The target offers its binder a long, mostly helical face, where strips of greasy side chains (leucine, isoleucine, methionine and phenylalanine) run between rows of charged ones. Lysines are plentiful along it, with aspartates and glutamates set among them. A partner lying here must bury the greasy strips and answer the charges beside them.

The target is the flagellar export chaperone FlgN from Eubacteriales, possibly a single domain of it; FlgN proteins are known for escorting flagellar hook-filament junction proteins before their export. Every structure described here was computed, and so was every verdict on binding, which rests on a modelled interface rather than a measurement. Whether any of these designs binds in reality is unknown.

Sequence of the target, FlgN: MGREELIEYLLKLSEGKLFLINQLLTLTQQQSEGLESEESHILNEIIEQKQNIMGRIDVLDKEFVSKHDLLKGEFLIDNVETMQADDKNNMRLLQDKIREIQMLTEKIQQIDNANIERLKKNMELVKNELKKVKFGKKIAQGYGNNKVTDGISIFVDKKQ

Sequence of the starting binder, a 64-residue minibinder: MSILEEFYYYFVGVTQNYINSRRRTVKRADDADVDDLDDDEVIDLLAYAPLGGARRFLRRVLAR

Computed backbone of the complex, before any changes:
Amino acid sequence: MGREELIEYLLKLSEGKLFLINQLLTLTQQQSEGLESEESHILNEIIEQKQNIMGRIDVLDKEFVSKHDLLKGEFLIDNVETMQADDKNNMRLLQDKIREIQMLTEKIQQIDNANIERLKKNMELVKNELKKVKFGKKIAQGYGNNKVTDGISIFVDKKQ
Amino acid sequence: MSILEEFYYYFVGVTQNYINSRRRTVKRADDADVDDLDDDEVIDLLAYAPLGGARRFLRRVLAR
């Protein structure tokens, strides 16, 4: 694969990744909205979709590394300004796409950090209510015989 | 930094750093007692759980 074809391939990867990053941003914003509501099924679906998109990004990143290594080793491109006109245009487009990916990734991270802090607060509230309920059940059941309860089944063992 | 190094860092490095910070390993919690878990263990166990599931459980326990 020649230099020109490698640059075009990297540009195609960047377009595909930008599409996935925008989907990730949308899901992250929907996650913020879902944390303000009490509808849990929406948040679970969002989390699974985000993990799927992260896996698809992993595939694109592996392909980018492979082609980037070939480009670096064969052609020693150090500066866009020293390239031929067609290659220079595609390298500038690639640079623009990569800067957009960086900017969106940073935005996603900022929203995610806020979402995680809100999730921690919500989990603390749930944990405190569970402690109160379990203590109340122990007192009430202390006069009667213990029966098999439904138990507390809040375990999550799904993949990340 | 050269342009190729910039492409690698911002295309792969920044994104993978974010993804790795958000990818979690599922812990086995079959034998865990929720009451014995500390705050961080509860957060980790429920980090990807739907909040409505936990609230629905609490409503069931609190209902008469």

The binder had a long first helix, then a loop, a second helix and a short third helix. Its starting pose on the target could not be predicted with confidence, so the early rounds had no trustworthy contacts to read. Each round changed two residues of the working design, beginning with this one.

### Round 1: Asp38→Glu + Asp39→Trp

The Asp38→Glu + Asp39→Trp variant was predicted to bind on par with the working design, which stayed as it was. Residue 38 sat in the loop before helix 2, and residue 39 at the start of that helix. The first mutation kept the negative charge and lengthened the side chain; the second replaced a charge with a large aromatic ring. Neither residue had a reliably placed partner before or after, so the contacts don't explain the tie.

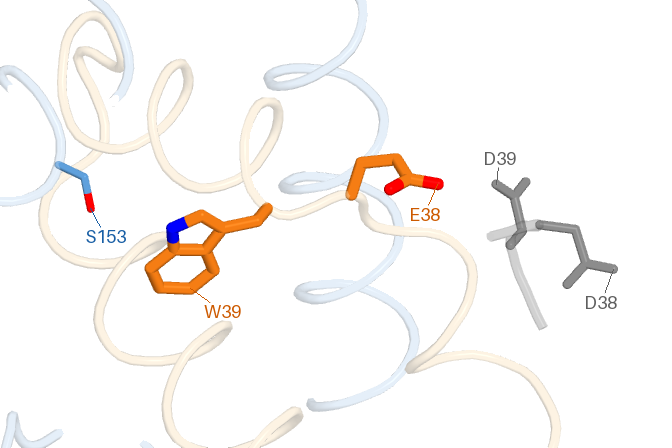
Close-up of Asp38→Glu and Asp39→Trp, with the old side chains in gray, the new ones in orange and the target's Ser153 in blue; the old binder is laid onto the new pose. In every panel, a dashed line is a polar contact in that particular model; the text goes by what most predictions agree on, which may be fewer bonds.

### Round 2: Glu5→Ala + Arg24→Lys

As far as predicted binding went, Glu5→Ala + Arg24→Lys was neutral, and the working design was kept. Both residues belonged to helix 1. Alanine removed a negative charge near the start of the helix, while lysine preserved the positive charge further along. With no dependable pose on either side of the change, no target contact could be credited or blamed.

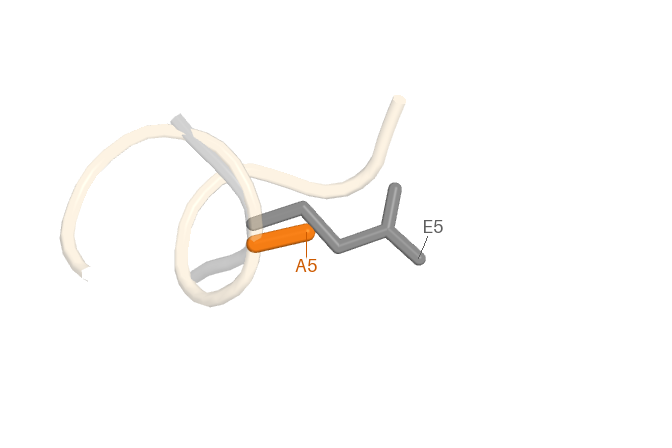
Close-up of Glu5→Ala, with no target residue close enough to be drawn.

### Round 3: Phe7→Tyr + Ile43→Val

Taken by itself, the Phe7→Tyr + Ile43→Val variant was expected to bind less tightly than the working design, so neither mutation was carried forward. Tyrosine added a hydroxyl to the aromatic ring in helix 1, and valine trimmed a greasy side chain in helix 2. Both were modest changes, but the pose remained uncertain, and the pair leaves open which one mattered.

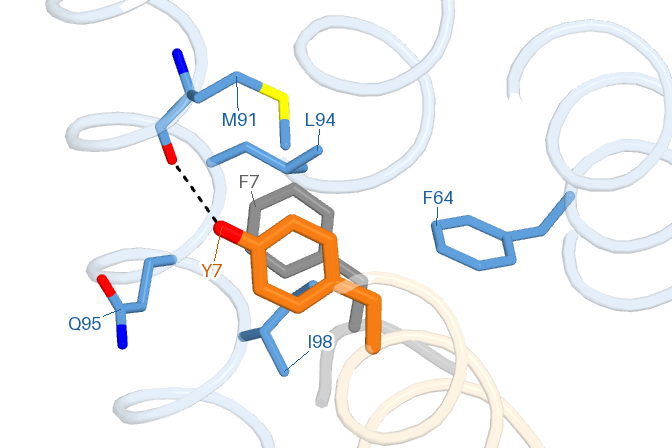
Close-up of Phe7→Tyr, with the target's Phe64, Met91, Leu94, Gln95 and Ile98.

### Round 4: Leu4→Gln + Glu5→Arg

The Leu4→Gln + Glu5→Arg variant was predicted to show weaker binding than the working design, which was retained. Near the start of helix 1, a greasy side chain became polar and its neighbor switched from negative to positive. Glu5 had already been replaced by alanine in round 2 without a predicted loss, but that doesn't settle whether arginine or the new glutamine was at fault here. Again, no reliable contacts were available.

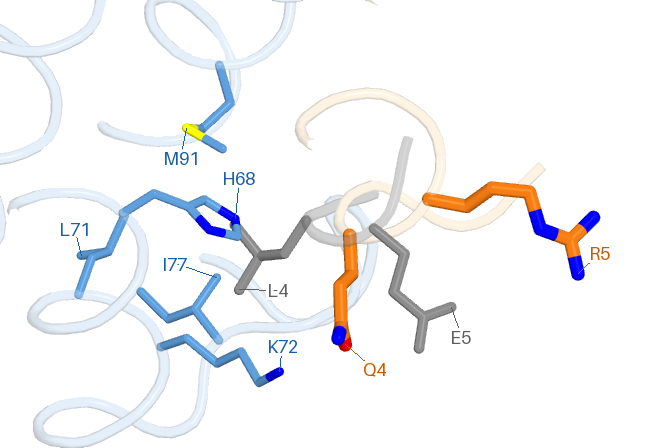
Close-up of Leu4→Gln and Glu5→Arg, with the target's His68, Leu71, Lys72, Ile77 and Met91.

### Round 5: Tyr18→Asp + Ala47→Lys

For predicted binding, Tyr18→Asp + Ala47→Lys was detrimental, and the working design did not change. In the middle of helix 1, an aromatic ring gave way to a short, negatively charged side chain. In helix 2, a very small residue became a long, positively charged one. Both were drastic swaps, yet without a confident pose the contacts could not show which did the harm.

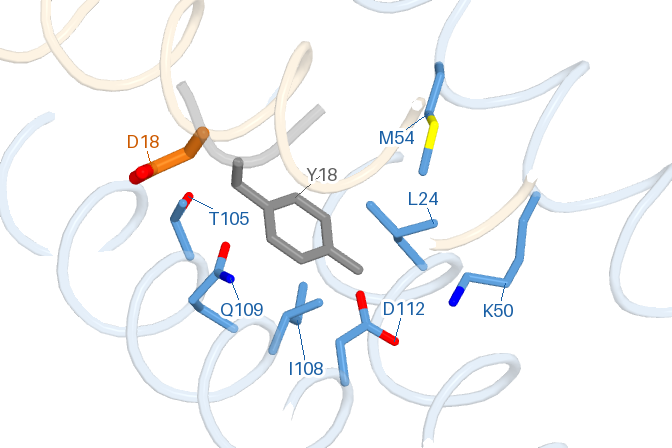
Close-up of Tyr18→Asp, with the target's Leu24, Lys50, Met54, Thr105, Ile108, Gln109 and Asp112.

### Round 6: Asp33→Phe + Asp38→Glu

Taken by itself, the Asp33→Phe + Asp38→Glu variant was expected to bind about as tightly as the working design, which stayed in place. Both residues lay in the loop between helices 1 and 2. Phenylalanine exchanged a charge for a greasy ring, while glutamate at 38 was the same mutation seen in round 1, again without a predicted change. No trustworthy contact appeared at either position.

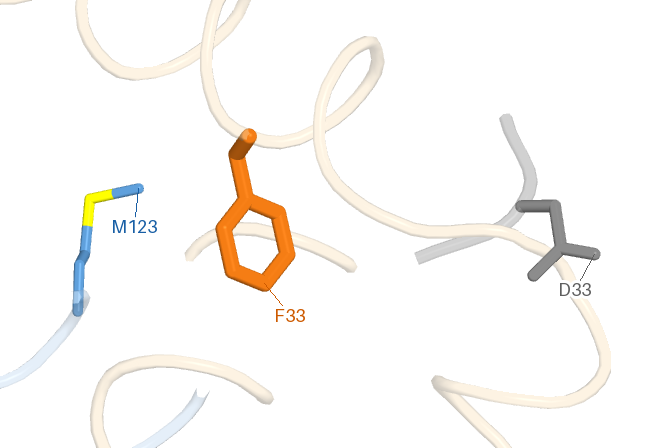
Close-up of Asp33→Phe, with the target's Met123; the old binder is laid onto the new pose.

### Round 7: Phe7→Ile + Pro50→Ile

The Phe7→Ile + Pro50→Ile variant was predicted to show far stronger binding than the working design, and it became the new one. The pose could now be read. Ile7, in helix 1, nestled among the target's Phe64, Met91, Leu94 and Ile98, while Ile50, in helix 2, lay against the target's Leu119. Greasy side chains suit greasy surroundings, which may be part of the reason. Phe7 was greasy too, however, and the two mutations came together, so the gain can't be divided between them.

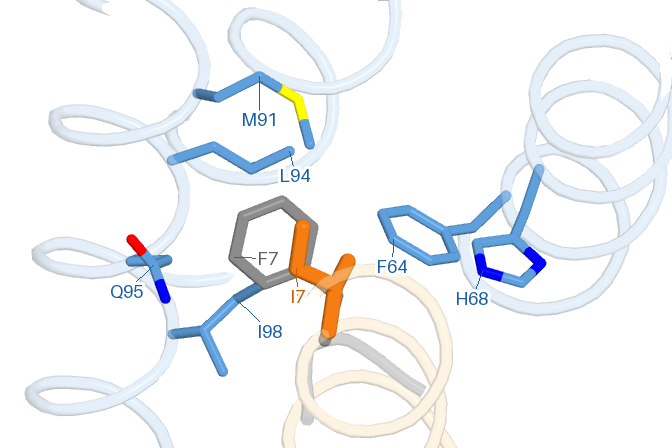
Close-up of Phe7→Ile, with the target's Phe64, His68, Met91, Leu94, Gln95 and Ile98.

### Round 8: Phe11→Arg + Arg55→Phe

As far as predicted binding went, Phe11→Arg + Arg55→Phe was detrimental, and the working design was kept. Phe11, in helix 1, had rested against the target's Leu13, Ser14, Lys17, Phe64, Ile98 and Ile101. Arg11 hydrogen-bonded to Ser14 and to the backbone of Leu13, and formed a salt bridge with Asp61, but it no longer reached Ile101 and brought its positive charge close to Lys17. That repulsion may have offset the new polar contacts. In helix 3, residue 55 had only a light touch either way: the target's Glu48 before, Asn44 and Ile47 after. Its share of the loss is unclear.

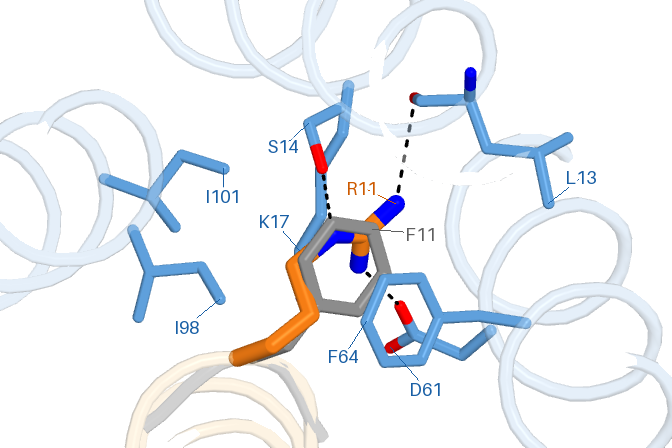
Close-up of Phe11→Arg, with the target's Leu13, Ser14, Lys17, Asp61, Phe64, Ile98 and Ile101.

### Round 9: Tyr48→Phe + Ile50→Phe

Taken by itself, the Tyr48→Phe + Ile50→Phe variant was expected to bind far less tightly than the working design, so both mutations were dropped. Residue 48, in helix 2, stayed against the target's Ile116 with or without its hydroxyl. Ile50 had rested on the target's Leu119, but Phe50 only grazed Leu119 and Ile47. Nearby, the binder's Ala47 lost its contacts with Ile116 and Leu119. The larger ring at position 50 may simply have been too bulky for the space.

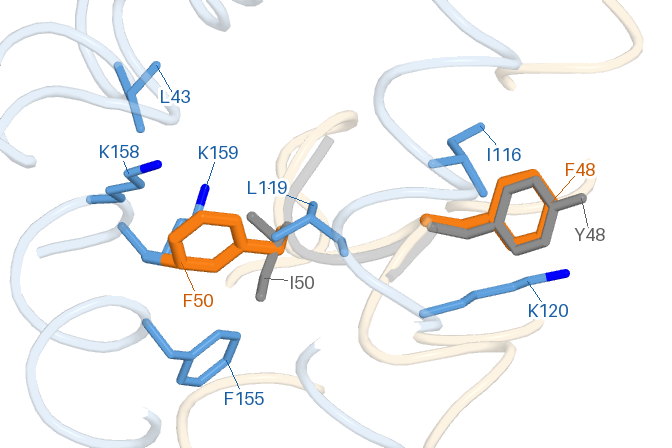
Close-up of Tyr48→Phe and Ile50→Phe, with nearby target residues including Ile116, Leu119 and Lys120.

### Round 10: Leu4→Asn + Asp39→Glu

The Leu4→Asn + Asp39→Glu variant was predicted to show binding on par with the working design, which was left unchanged. Leu4 had lain against the target's Leu71, Lys72 and Phe75, with its backbone hydrogen-bonded to His68. Asn4 hydrogen-bonded to His68 through its side chain and kept contact with Lys72, but lost Leu71 and Phe75. Glu39 rested more firmly on the target's Lys127 and gained a salt bridge with Lys131. Meanwhile, the binder's Ile7 gave up Met91 and Leu94. The added charge pairing may have balanced the lost greasy contact.

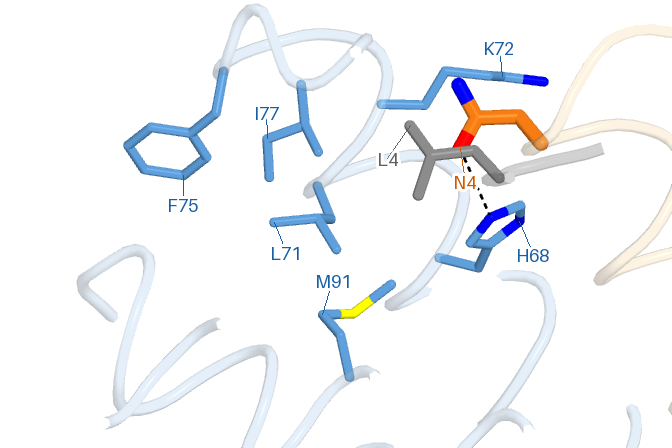
Close-up of Leu4→Asn, with the target's His68, Leu71, Lys72, Phe75, Ile77 and Met91.

### Round 11: Ile7→Thr + Ile19→Tyr

For predicted binding, Ile7→Thr + Ile19→Tyr was severely detrimental, and the working design stood. Ile7 had been surrounded by the target's Phe64, Met91, Leu94 and Ile98, and Ile19, also in helix 1, had rested on Met54 and Ile57. In the variant, neither new side chain could be placed with confidence. Threonine is smaller and more polar than isoleucine, so it probably suits that greasy pocket less well, but the tyrosine at 19 may have contributed just as much.

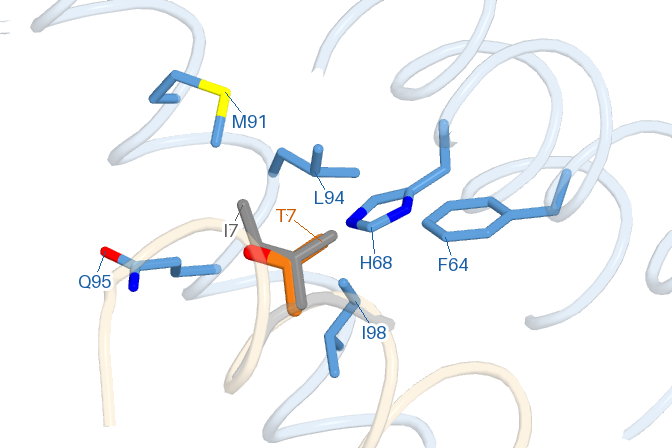
Close-up of Ile7→Thr, with the target's Phe64, His68, Met91, Leu94, Gln95 and Ile98.

### Round 12: Leu4→Val + Leu46→Met

Taken by itself, the Leu4→Val + Leu46→Met variant was expected to bind about as tightly as the working design, which was retained. Val4 kept the backbone hydrogen bond to the target's His68 and the contact with Lys72, though it no longer reached Leu71 or Phe75. In helix 2, Met46 rested on the target's Met123 just as Leu46 had. Both swaps exchanged one greasy side chain for another, which probably explains why so little changed.

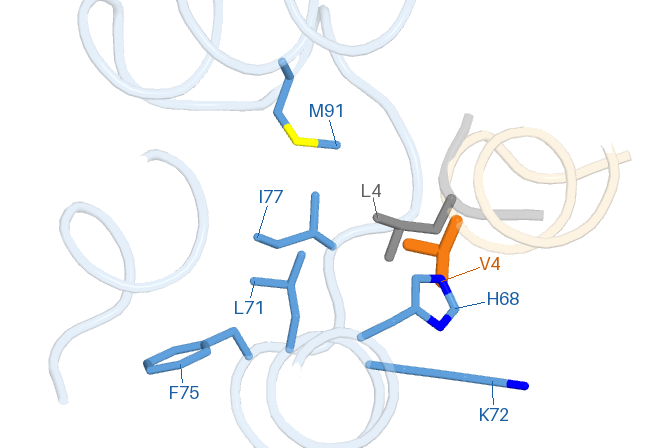
Close-up of Leu4→Val, with the target's His68, Leu71, Lys72, Phe75, Ile77 and Met91.

### Round 13: Arg28→Ala + Ala47→Val

The Arg28→Ala + Ala47→Val variant was predicted to show weaker binding than the working design, so it was set aside. Residue 28, late in helix 1, had no lasting contact with the target before or after. Val47 kept Ala47's contacts with the target's Ile116 and Leu119 and added Lys120 and Met123. At the same time, the binder's Ile43 and Asp44 lost their hold on Lys120. The bulkier valine may have crowded its neighbors, so more contact at one position did not mean a better interface overall.

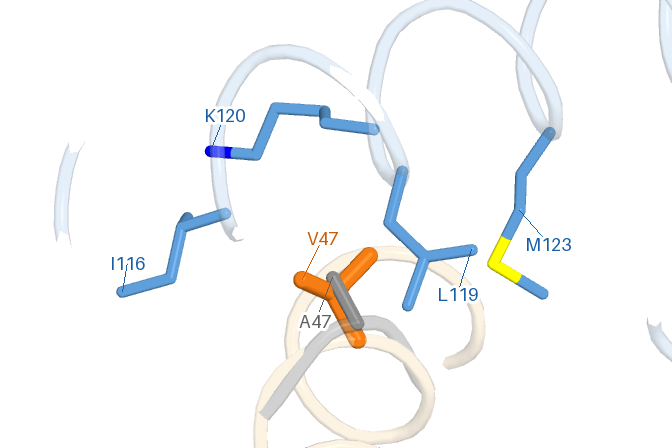
Close-up of Ala47→Val, with the target's Ile116, Leu119, Lys120 and Met123.

### Round 14: Tyr18→Lys + Ala47→Ile

As far as predicted binding went, Tyr18→Lys + Ala47→Ile was severely detrimental, and the working design was kept. Tyr18 had lain across the target's Thr105, Ile108, Gln109 and Asp112, with a hydrogen bond to Asp112. Ala47 had fitted against Ile116 and Leu119. The variant's pose was no longer reliable at either position. Lysine has a charge that could in principle attract Asp112, but it lacks the aromatic ring, and losing that broad surface may have cost more. The isoleucine at 47 may also share the blame.

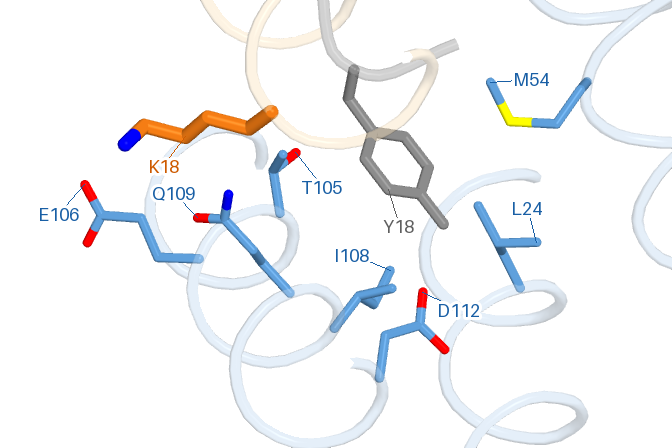
Close-up of Tyr18→Lys, with the target's Leu24, Met54, Thr105, Glu106, Ile108, Gln109 and Asp112.

### Round 15: Tyr9→Arg + Gly52→Tyr

Taken by itself, the Tyr9→Arg + Gly52→Tyr variant was expected to bind more tightly than the working design, and it took that place. The direct contacts hardly changed. Residue 9, in helix 1, had no lasting target contact in either form, and residue 52, at the end of helix 2, kept the same backbone hydrogen bond to the target's Gln51. Elsewhere, the binder's Arg22 came to rest on Met54, though near the like charge of Lys50, and Leu62 reached Val156. These shifts don't clearly explain the gain, nor do they show which mutation brought it.

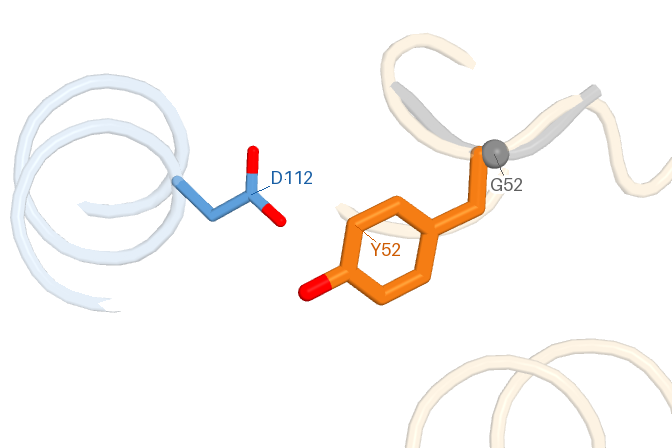
Close-up of Gly52→Tyr, with the target's Asp112.

### Round 16: Tyr48→Phe + Leu62→Met

The Tyr48→Phe + Leu62→Met variant was predicted to show binding on par with the working design, which remained in place. Phe48 kept its contact with the target's Ile116. Tyr48's hydroxyl had made no hydrogen bond to the target, so its removal probably cost little. In helix 3, Met62 lost Leu62's contact with Val156, with no overall penalty. The result also makes Ile50→Phe the likelier source of the loss in round 9, though the working design had changed since then.

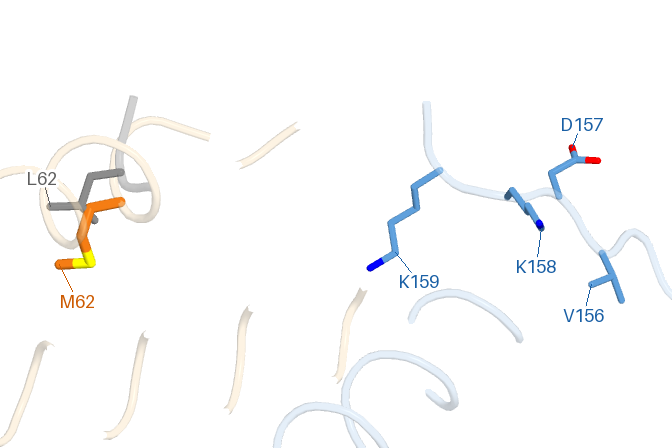
Close-up of Leu62→Met, with the target's Val156, Asp157, Lys158 and Lys159.

### Round 17: Gly53→Val + Arg55→Ser

For predicted binding, Gly53→Val + Arg55→Ser was severely detrimental, and neither mutation was kept. Gly53, in the loop between helices 2 and 3, had brushed the target's Ile47 and Gln51. Arg55, at the start of helix 3, had formed a salt bridge with Glu48. The variant had no dependable pose at either site. Serine carries no charge to pair with Glu48, which may have contributed, but the effect of valine in the loop can't be separated from it.

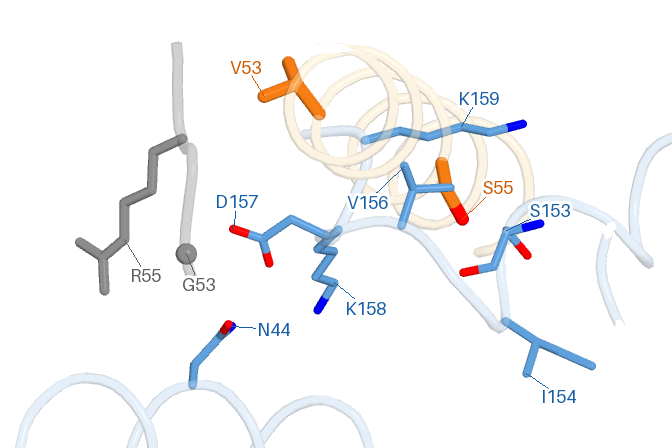
Close-up of Gly53→Val and Arg55→Ser, with nearby target residues including Asn44, Ile154 and Val156; the variant is laid onto the earlier design's pose.

### Round 18: Glu6→Arg + Leu51→Glu

Taken by itself, the Glu6→Arg + Leu51→Glu variant was expected to bind far less tightly than the working design, which was kept. Leu51, in helix 2, had nestled among the target's Gln31, Asp112, Asn115, Ile116 and Leu119, with its backbone hydrogen-bonded to Gln31. Glu51 kept only a faint contact with Ile47. Glu6 had merely brushed Gln95, and Arg6 made no lasting contact. The whole pose shifted, and the binder's Ile3, Ala47 and Leu62 lost contacts too. A negative charge is a poor match for a greasy site beside Asp112, which probably accounts for at least part of the loss.

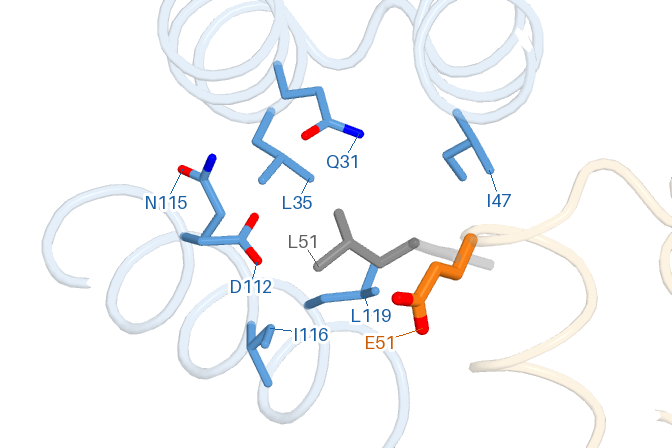
Close-up of Leu51→Glu, with the target's Gln31, Leu35, Ile47, Asp112, Asn115, Ile116 and Leu119.

### The final design

The best design by prediction was the one from round 15. It carried Phe7→Ile, Tyr9→Arg, Pro50→Ile and Gly52→Tyr, and was predicted to bind far better than the start, with a confidently modelled interface.

Sequence of the final binder: MSILEEIYRYFVGVTQNYINSRRRTVKRADDADVDDLDDDEVIDLLAYAILYGARRFLRRVLAR

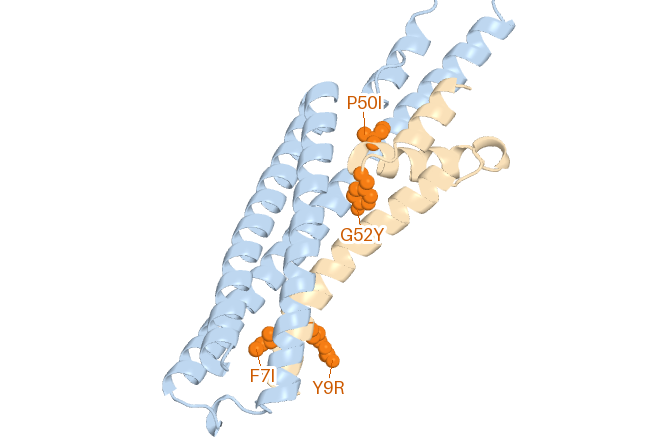
The whole final complex, with the target in pale blue, the binder in pale orange and the side chains that differ from the start as orange spheres.

### What this target wants from a binder

The predictions favor a first helix with a greasy face. Position 7 sits among the target's Phe64, Met91, Leu94 and Ile98, and isoleucine is the choice they support; variants with tyrosine or threonine there fared worse, though always alongside a second mutation. Position 11 favors phenylalanine over arginine, with the same caveat. Position 18 favors tyrosine, which spans Thr105 to Asp112: variants with aspartate or lysine both lost ground, each time with a change at 47. Position 4 is more forgiving, since valine and asparagine held level in their pairs, while glutamine appeared in a weaker one.

On the second helix, position 47 appears to want a small side chain. Alanine fits against Ile116 and Leu119, and every variant with something larger was predicted to be weaker, though never in isolation. Position 50 favors isoleucine over phenylalanine, and position 51 favors leucine over a negative charge. Tyrosine and phenylalanine both seem acceptable at 48.

Charges work best at the edges, opposite their counterparts. In the final model, the binder's Arg23 pairs with the target's Asp58, Arg22 with Asp112, Asp40 with Lys127, Asp44 with Lys120 and Arg55 with Glu48. Most of these pairs were never tested by mutation, so they are sensible features to keep rather than proven needs. What the predictions advise against is placing charge in the greasy center, adding bulk where helix 2 lies close to the target, and changing Gly53 and Arg55 together.